The target is a YdeI/OmpD-associated family protein from Sphingomonadales.

Target sequence: MTANAADPDFRHDTPDLFTAAFDGDPALKARWDALTDLSRNEYICWVTSANQQATVDKRFARLAEEVLEGKRRPCCWPGCPHRRETARNFIAP

Starting nanobody, numbered sequentially along the chain: EVQLVESGGGLVQTGDSLRLSCAASGSSLSTGIRAWFRQAPGKQRELVARVFLSGLTNYADFAKVRFTISRDTAKQTVYLQMSSLRPEDTAVYYCAVILLSGAYWGQGTQVTVSS

Modelled complex:
Amino acid sequence: MTANAADPDFRHDTPDLFTAAFDGDPALKARWDALTDLSRNEYICWVTSANQQATVDKRFARLAEEVLEGKRRPCCWPGCPHRRETARNFIAP
Amino acid sequence: EVQLVESGGGLVQTGDSLRLSCAASGSSLSTGIRAWFRQAPGKQRELVARVFLSGLTNYADFAKVRFTISRDTAKQTVYLQMSSLRPEDTAVYYCAVILLSGAYWGQGTQVTVSS
Repeated sequence: MTANAADPDFRHDTPDLFTAAFDGDPALKARWDALTDLSRNEYICWVTSANQQATVDKRFARLAEEVLEGKRRPCCWPGCPHRRETARNFIAP
Repeated sequence: EVQLVESGGGLVQTGDSLRLSCAASGSSLSTGIRAWFRQAPGKQRELVARVFLSGLTNYADFAKVRFTISRDTAKQTVYLQMSSLRPEDTAVYYCAVILLSGAYWGQGTQVTVSS
């Protein structure tokens, strides 16, 4: 089993379900679109990294709350593992 | 699956108050955002109020002063208290549970506010 190399420029594609949810919520969409690519990546990674659908749904609900409050990254999230610099030192690009 | 049943709509006069209820069943309500939307004839459905998992609330501008959303978690029921009703508030009111995968909607309850 081979792990992909960490890449500080890595960005998740925005899932179609996120796009559909934001299209139905103009206030949330406006705040989401105002985020940086990095901020959006952190939220996408955090939500999609959950193993259970209930956790995915809970994290998405919290994403909506936090983004509407003006937050730029998930609370207590250590960061997207696809971007972590410590993993890059071990895994060549 | 989630099933939502709205109640409490009706015909009222300008200035009246009205409390809508939304009972949920068969759902994992601990994971979704509970919300009220409304749709007047010929208009798009619009958010009225929502309550997040934390208990924090968010309101559309027109609703901030006159409407209050609240939740009774033990009954899996969400309420919309509407005060100082105006003819412009006439609409079908829908409750919803919003998840990433989509939304579950009730069938709606009509609120009609006469002059």

All structures and binding effects described here are computed by a model rather than measured.

## Design 1: L53R

L53R, in CDR2, is predicted to leave binding about the same. The binder's Leu53 lies against the target's Lys58 and Ala61. Arginine keeps only the Lys58 contact and brings two positive charges close together, apparently at little net cost. The starting nanobody remains the best design so far.

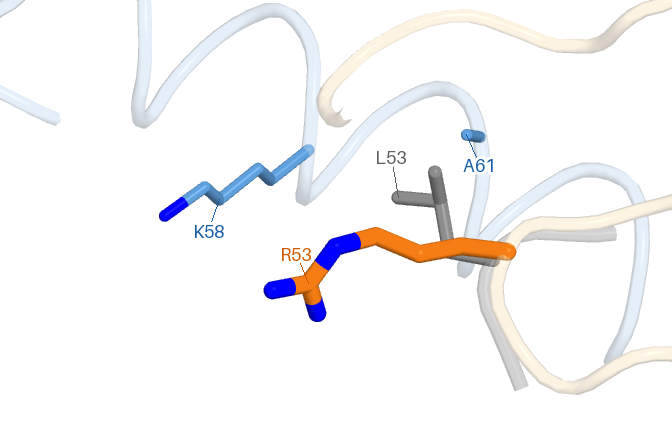
L53R beside Lys58 and Ala61, with the old side chain in gray, the new one in orange and the target's residues in blue. Throughout, dashed lines are the polar contacts of just the one model drawn; some don't hold up in repeat predictions, and the text doesn't count them.

## Design 2: S54E

With S54E, also in CDR2, the nanobody is predicted to bind far more weakly. Its Ser54 forms a hydrogen bond to the target's Glu65, whereas the variant cannot be placed reliably on the target. A likely reason is that glutamate replaces a small hydrogen-bond donor with a negative charge facing another negative charge. Serine stays.

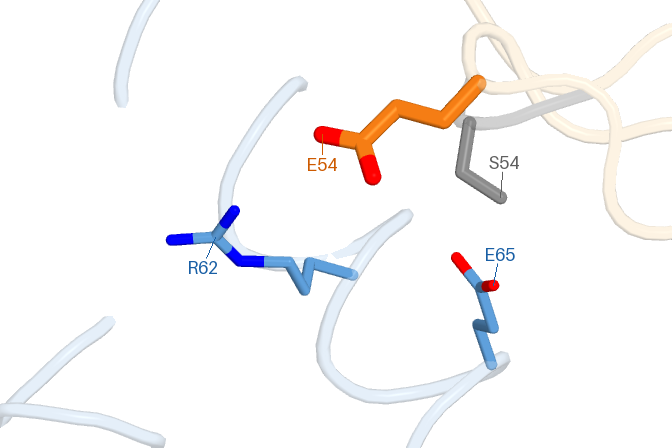
S54E laid onto the earlier design's pose, near the target's Arg62 and Glu65.

## Design 3: L100H/S101A

The CDR3 pair L100H/S101A is expected to hurt binding severely. The binder's Leu100 rests on a hydrophobic patch formed by the target's Leu17, Phe18 and Phe60, while its neighbor Ser101 only grazes the target's Leu17 and Asp57. The variant has no dependable binding geometry and is dropped. Polar histidine may suit the patch poorly, but the effects of the two changes cannot be separated.

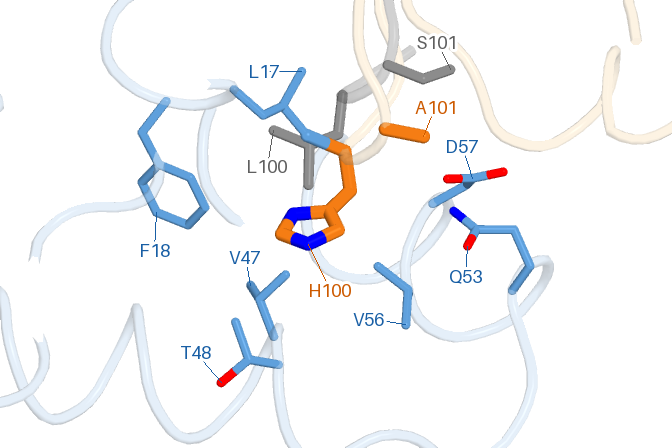
L100H/S101A with target residues including Leu17, Phe18 and Asp57.

## Design 4: R34M

R34M, in CDR1, makes essentially no difference to predicted binding. Neither arginine nor methionine makes a consistent contact with the target here, so removing the charge probably matters little to the interface. The change is not kept.

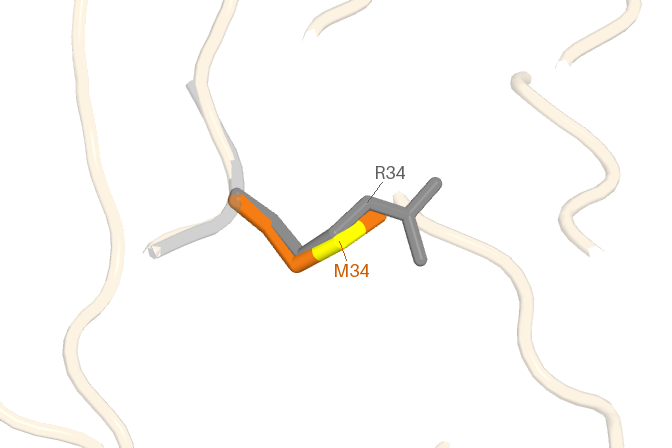
R34M, with no target residue close enough to be drawn.

## Design 5: L99M/L100Y

The design carrying L99M/L100Y is expected to be a much weaker binder. Originally, the binder's Leu99 touches the target's Asp57, and its Leu100 covers the hydrophobic patch. With both CDR3 leucines replaced, the model cannot settle on a complex. Tyrosine's rigid ring and polar hydroxyl may fit the patch badly, although methionine could also contribute. Both leucines stay.

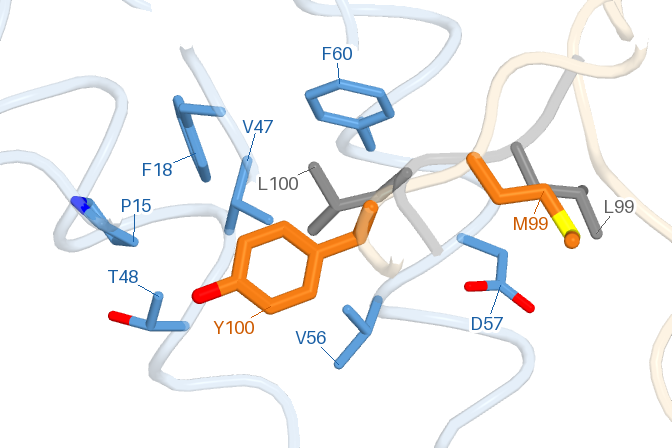
L99M/L100Y among target residues including Phe18, Asp57 and Phe60.

## Design 6: R50V

R50V, in CDR2, is predicted to make the nanobody bind much more weakly. The binder's Arg50 forms a salt bridge with the target's Asp25. Valine has neither the reach nor the charge to replace it, and the variant's placement becomes uncertain. This suggests that the charge pair helps anchor the nanobody, and arginine is retained.

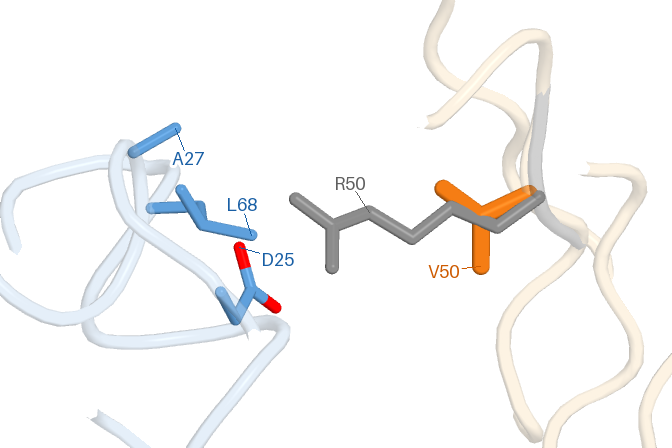
R50V laid onto the earlier design's pose, with the target's Asp25, Ala27 and Leu68.

## Design 7: A103S

With A103S, in CDR3, the nanobody is predicted to bind more tightly. Position 103 has no lasting contact with the target as either alanine or serine. However, the binder's nearby Ser101 now touches the target's Gln53 and hydrogen-bonds to its Asp57 through both backbone and side chain. The benefit therefore seems indirect, perhaps arising from a shift in how the loop sits. A103S becomes the best design so far.

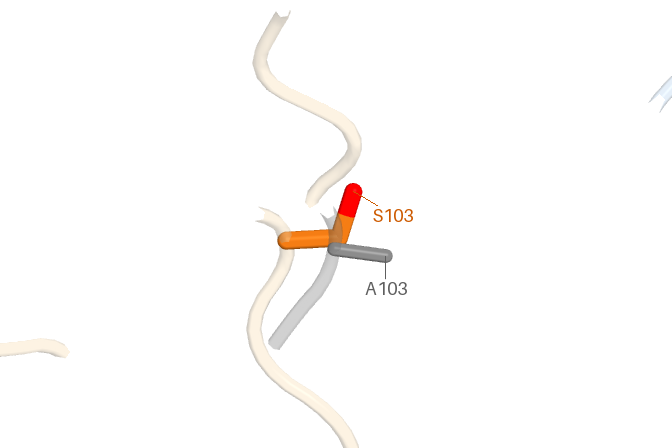
A103S, with no target residue near enough to show.

## Design 8: L53R

Added on top of A103S, L53R is expected neither to help nor to hurt. Arginine again gives up the target's Ala61 and stays against its like-charged Lys58, and the binder's Thr31 also loses contact with the target's Ala54. These contacts appear to contribute little. The change is set aside.

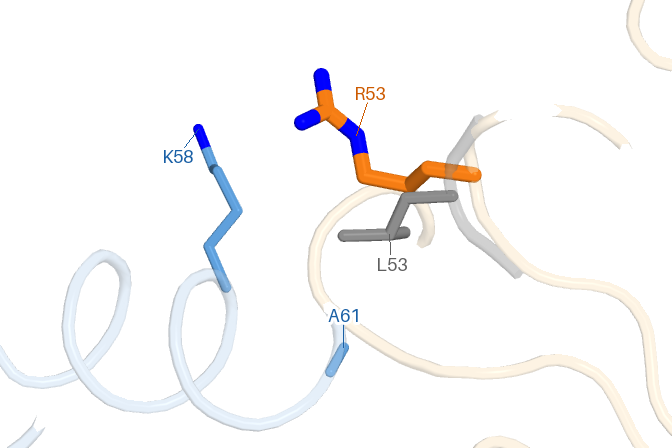
L53R next to the target's Lys58 and Ala61.

## Design 9: S54K/L100F

S54K/L100F is predicted to bind far more weakly than the best design so far. In that design, the binder's Ser54 hydrogen-bonds to the target's Glu65, while Leu100 covers the hydrophobic patch and bonds through its backbone to the target's Asp57. The variant yields no trustworthy arrangement and is discarded. Lysine could in principle pair with glutamate, and phenylalanine is hydrophobic, but both are larger than the residues they replace, and either might disturb the fit.

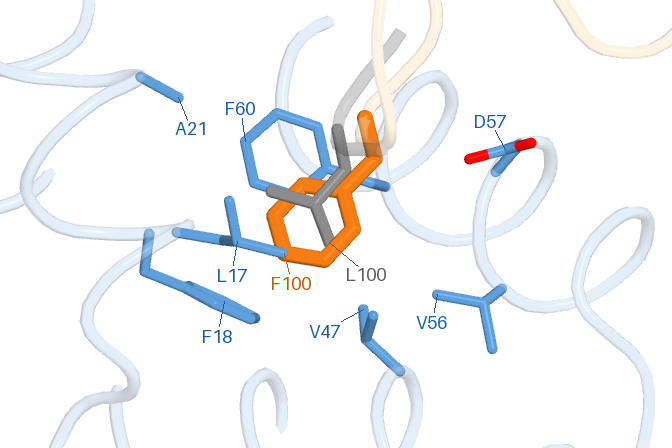
L100F with target residues including Leu17, Phe18, Asp57 and Phe60.

## Design 10: G32V

G32V, in CDR1, is expected to give a weaker binder. The binder's Gly32 has no regular partner, whereas valine reaches the target's Ala61, and the binder's Asn58 gains a contact with the target's Leu68. In exchange, the binder's Thr31 and Leu53 both lose the target's Lys58, and Thr31 also leaves the target's Ala54. A branched residue may reshape a loop that relies on glycine's flexibility. Glycine is kept.

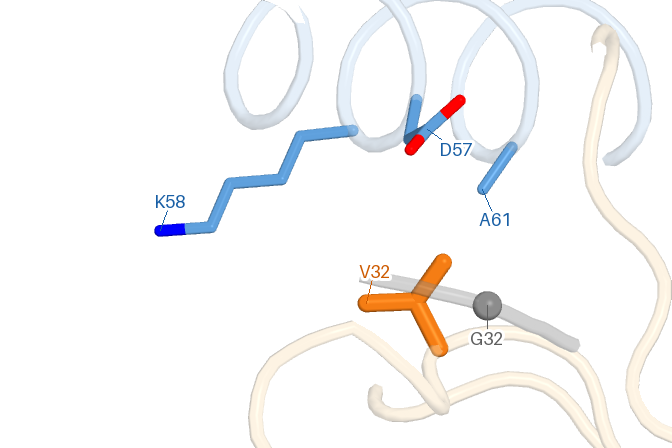
G32V near the target's Asp57, Lys58 and Ala61.

## Design 11: L56G/L100A

Trimming two leucines with L56G/L100A is expected to hurt. In CDR2, Leu56 lies along the target's Glu65 and Glu69, while glycine only brushes Glu65. In CDR3, Ala100 keeps the target's Phe60 and the backbone bond to Asp57, but no longer reaches Leu17 or Phe18.

The binder's Ser101 also loses the target's Gln53 and its side-chain bond to Asp57, though the binder's Arg50 gains the target's Leu68. Poorer coverage of the hydrophobic patch is a plausible cause, but this pair does not isolate it. The design is not adopted.

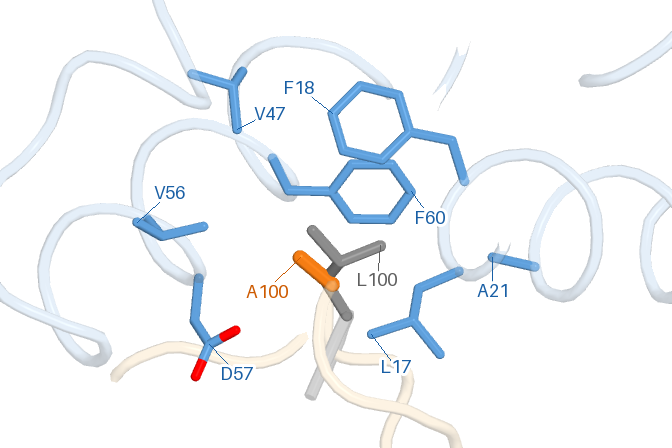
L100A facing target residues including Leu17, Phe18 and Phe60.

## Design 12: S101Y

The S101Y variant is predicted to bind more weakly. Tyrosine at this CDR3 position keeps serine's contact with the target's Gln53 and adds Leu17 and Val56, but gives up the hydrogen bonds to Asp57. The ring may be too bulky for the loop to sit well, even though it touches more of the target. The best design so far still carries only A103S.

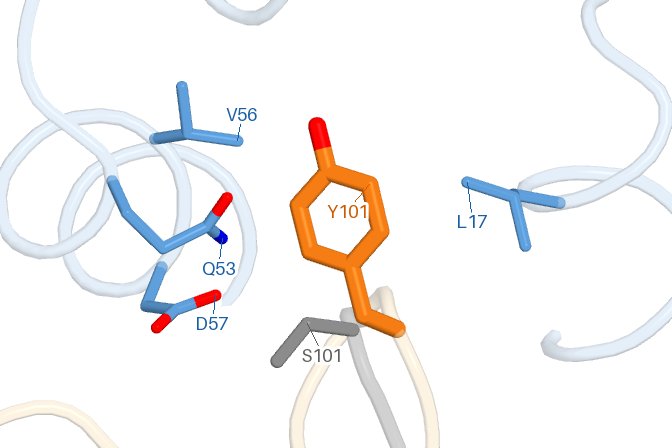
S101Y with the target's Leu17, Gln53, Val56 and Asp57.

## Design 13: I33Y/L56G

I33Y/L56G is expected to make a stronger binder. In CDR1, Ile33 touches only the target's Ala61, whereas tyrosine spans Ala61 and Ala64, whose small side chains plausibly leave room for a ring on the helix surface. In CDR2, Gly56 trades leucine's contacts with the target's Glu65 and Glu69 for a faint touch on Glu65.

Elsewhere, the binder's Arg50 and Asn58 both meet the target's Leu68, and the binder's Thr31 forms a backbone-to-backbone hydrogen bond with the target's Lys58. The binder's Leu53 loses its contacts. Neither change is tested alone, so the credit belongs to the pair, which joins A103S in the best design so far.

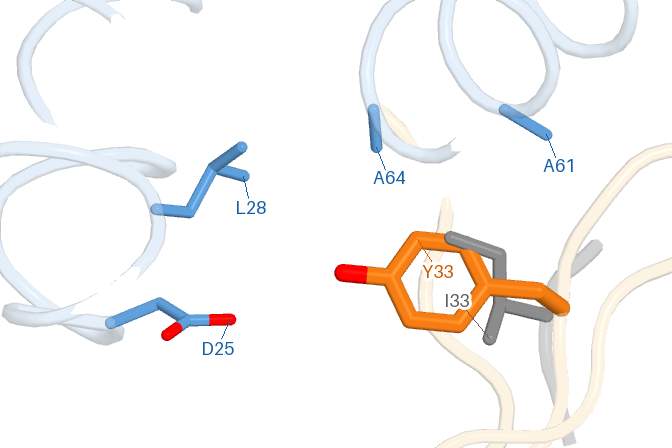
I33Y with the target's Asp25, Leu28, Ala61 and Ala64.

## Design 14: L100F

As a single change, L100F is expected to hurt binding greatly. Phenylalanine retains leucine's contacts with the target's Leu17, Phe18 and Phe60 and adds Val47 and Val56. Next door, however, the binder's Ser101 loses the target's Gln53 and its side-chain bond to Asp57. The patch seems to need leucine's particular size and shape, and a larger ring may displace the loop. Leucine stays.

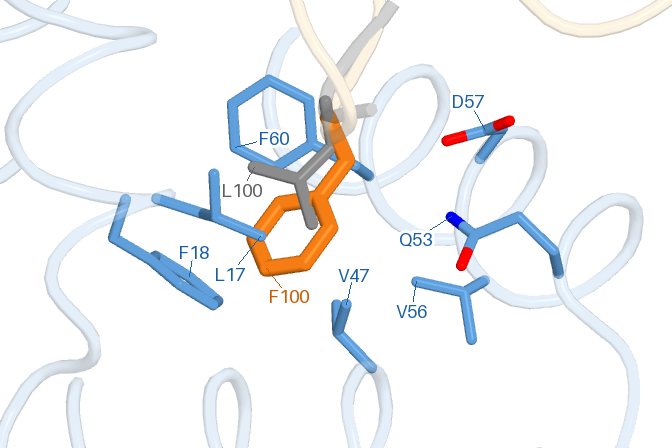
L100F among target residues including Leu17, Phe18, Val47, Val56 and Phe60.

## Design 15: S101G

With S101G, the design is predicted to bind more tightly. Serine's links to the target's Gln53 and Asp57 disappear, and the glycine backbone instead hydrogen-bonds to the backbone of the target's Leu17. Having no side chain probably lets CDR3 bend into this position.

The effects extend beyond that loop. The binder's Tyr33 gains a hydrogen bond to the target's Asp25, which the framework residue Phe37 now also touches. The binder's Thr31 moves from the target's Ala54 and Lys58 to Asp57, losing its backbone bond. S101G is carried forward with I33Y/L56G/A103S.

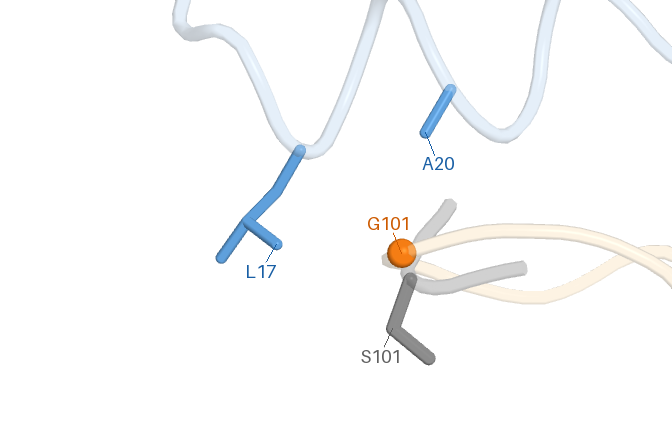
S101G with the old binder laid onto the new pose, near the target's Leu17 and Ala20.

## Design 16: R50F/F52V

The CDR2 pair R50F/F52V is expected to produce a far weaker binder. The binder's Arg50 pairs with the target's Asp25 and touches Leu68, while the binder's Phe52 lies across the target's Ala64, Glu65 and Leu68. The model finds no convincing complex for the variant, which is dropped. Losing the salt bridge could be enough, as R50V suggests, so the cost of the smaller residue at position 52 is unclear.

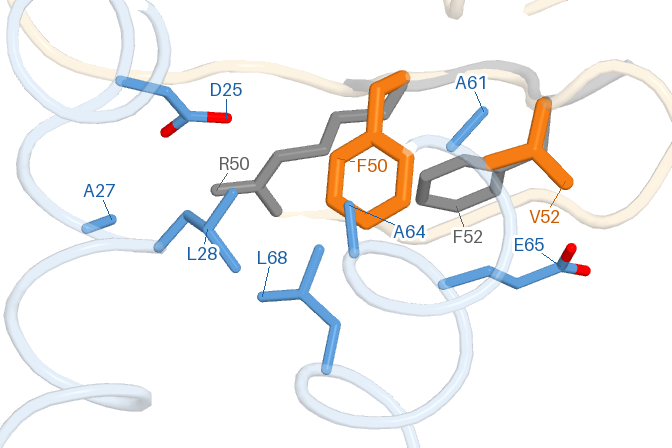
R50F/F52V laid onto the earlier design's pose, with target residues including Asp25, Ala64, Glu65 and Leu68.

## Design 17: F52I

F52I is predicted to bind more weakly than the best design so far. Isoleucine keeps the contact with the target's Glu65 but loses Ala64 and Leu68. Although hydrophobic, the shorter, branched side chain apparently cannot cover this stretch of helix as a flat ring does. Phenylalanine is retained.

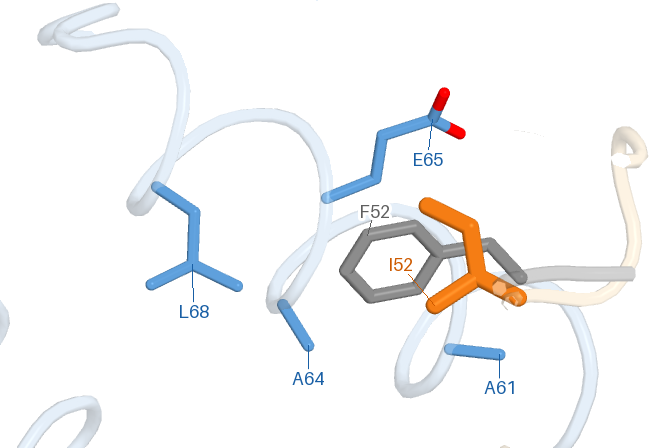
F52I beside the target's Ala61, Ala64, Glu65 and Leu68.

## Design 18: T31R

T31R, in CDR1, leaves predicted binding about where it was. Threonine touches the target's Asp57, and arginine keeps that contact while adding a salt bridge. The cost of stripping water from the charges and restraining a long side chain may cancel the gain. The change is not kept.

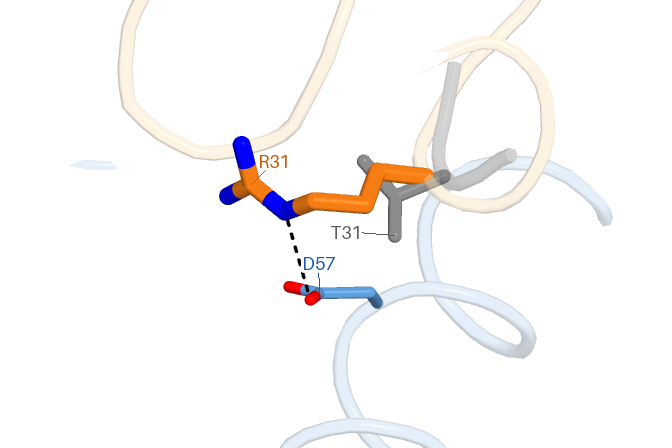
T31R next to the target's Asp57.

## What this target wants from a binder

The best design overall carries I33Y/L56G/S101G/A103S. It is predicted to bind far more tightly than the starting nanobody, and its interface is modelled with confidence.

Final sequence: EVQLVESGGGLVQTGDSLRLSCAASGSSLSTGYRAWFRQAPGKQRELVARVFLSGGTNYADFAKVRFTISRDTAKQTVYLQMSSLRPEDTAVYYCAVILLGGSYWGQGTQVTVSS

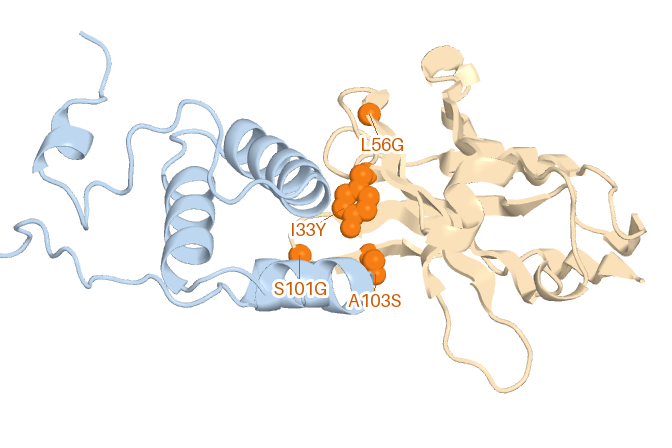
The whole final complex, with the target in pale blue, the binder in pale orange and the side chains that differ from the start as orange spheres.

In CDR3, the predictions favor leucine at position 100, against the target's Leu17, Phe18 and Phe60. Every design that replaces it fares worse, although only phenylalanine is tested alone. They also favor glycine at 101, bonding to the backbone of the target's Leu17, and serine at 103, which seems to act indirectly.

In CDR2, they favor a long, positive Arg50 for the target's Asp25, an aromatic Phe52 across its Ala64, Glu65 and Leu68, and a small hydrogen-bond donor, Ser54, beside its Glu65. Tyrosine at CDR1 position 33, favored together with Gly56, ends up bonding to the target's Asp25 and resting on its Leu28 and Ala64.

The predictions argue against removing the charge at binder position 50, putting an acid at 54, shrinking 52, or adding bulk at 32, 100 or 101. The changes tried at 31, 34 and 53 make little difference. Additional contacts alone are a poor guide on this target, where the predictions appear to favor side chains sized to let the loops sit well.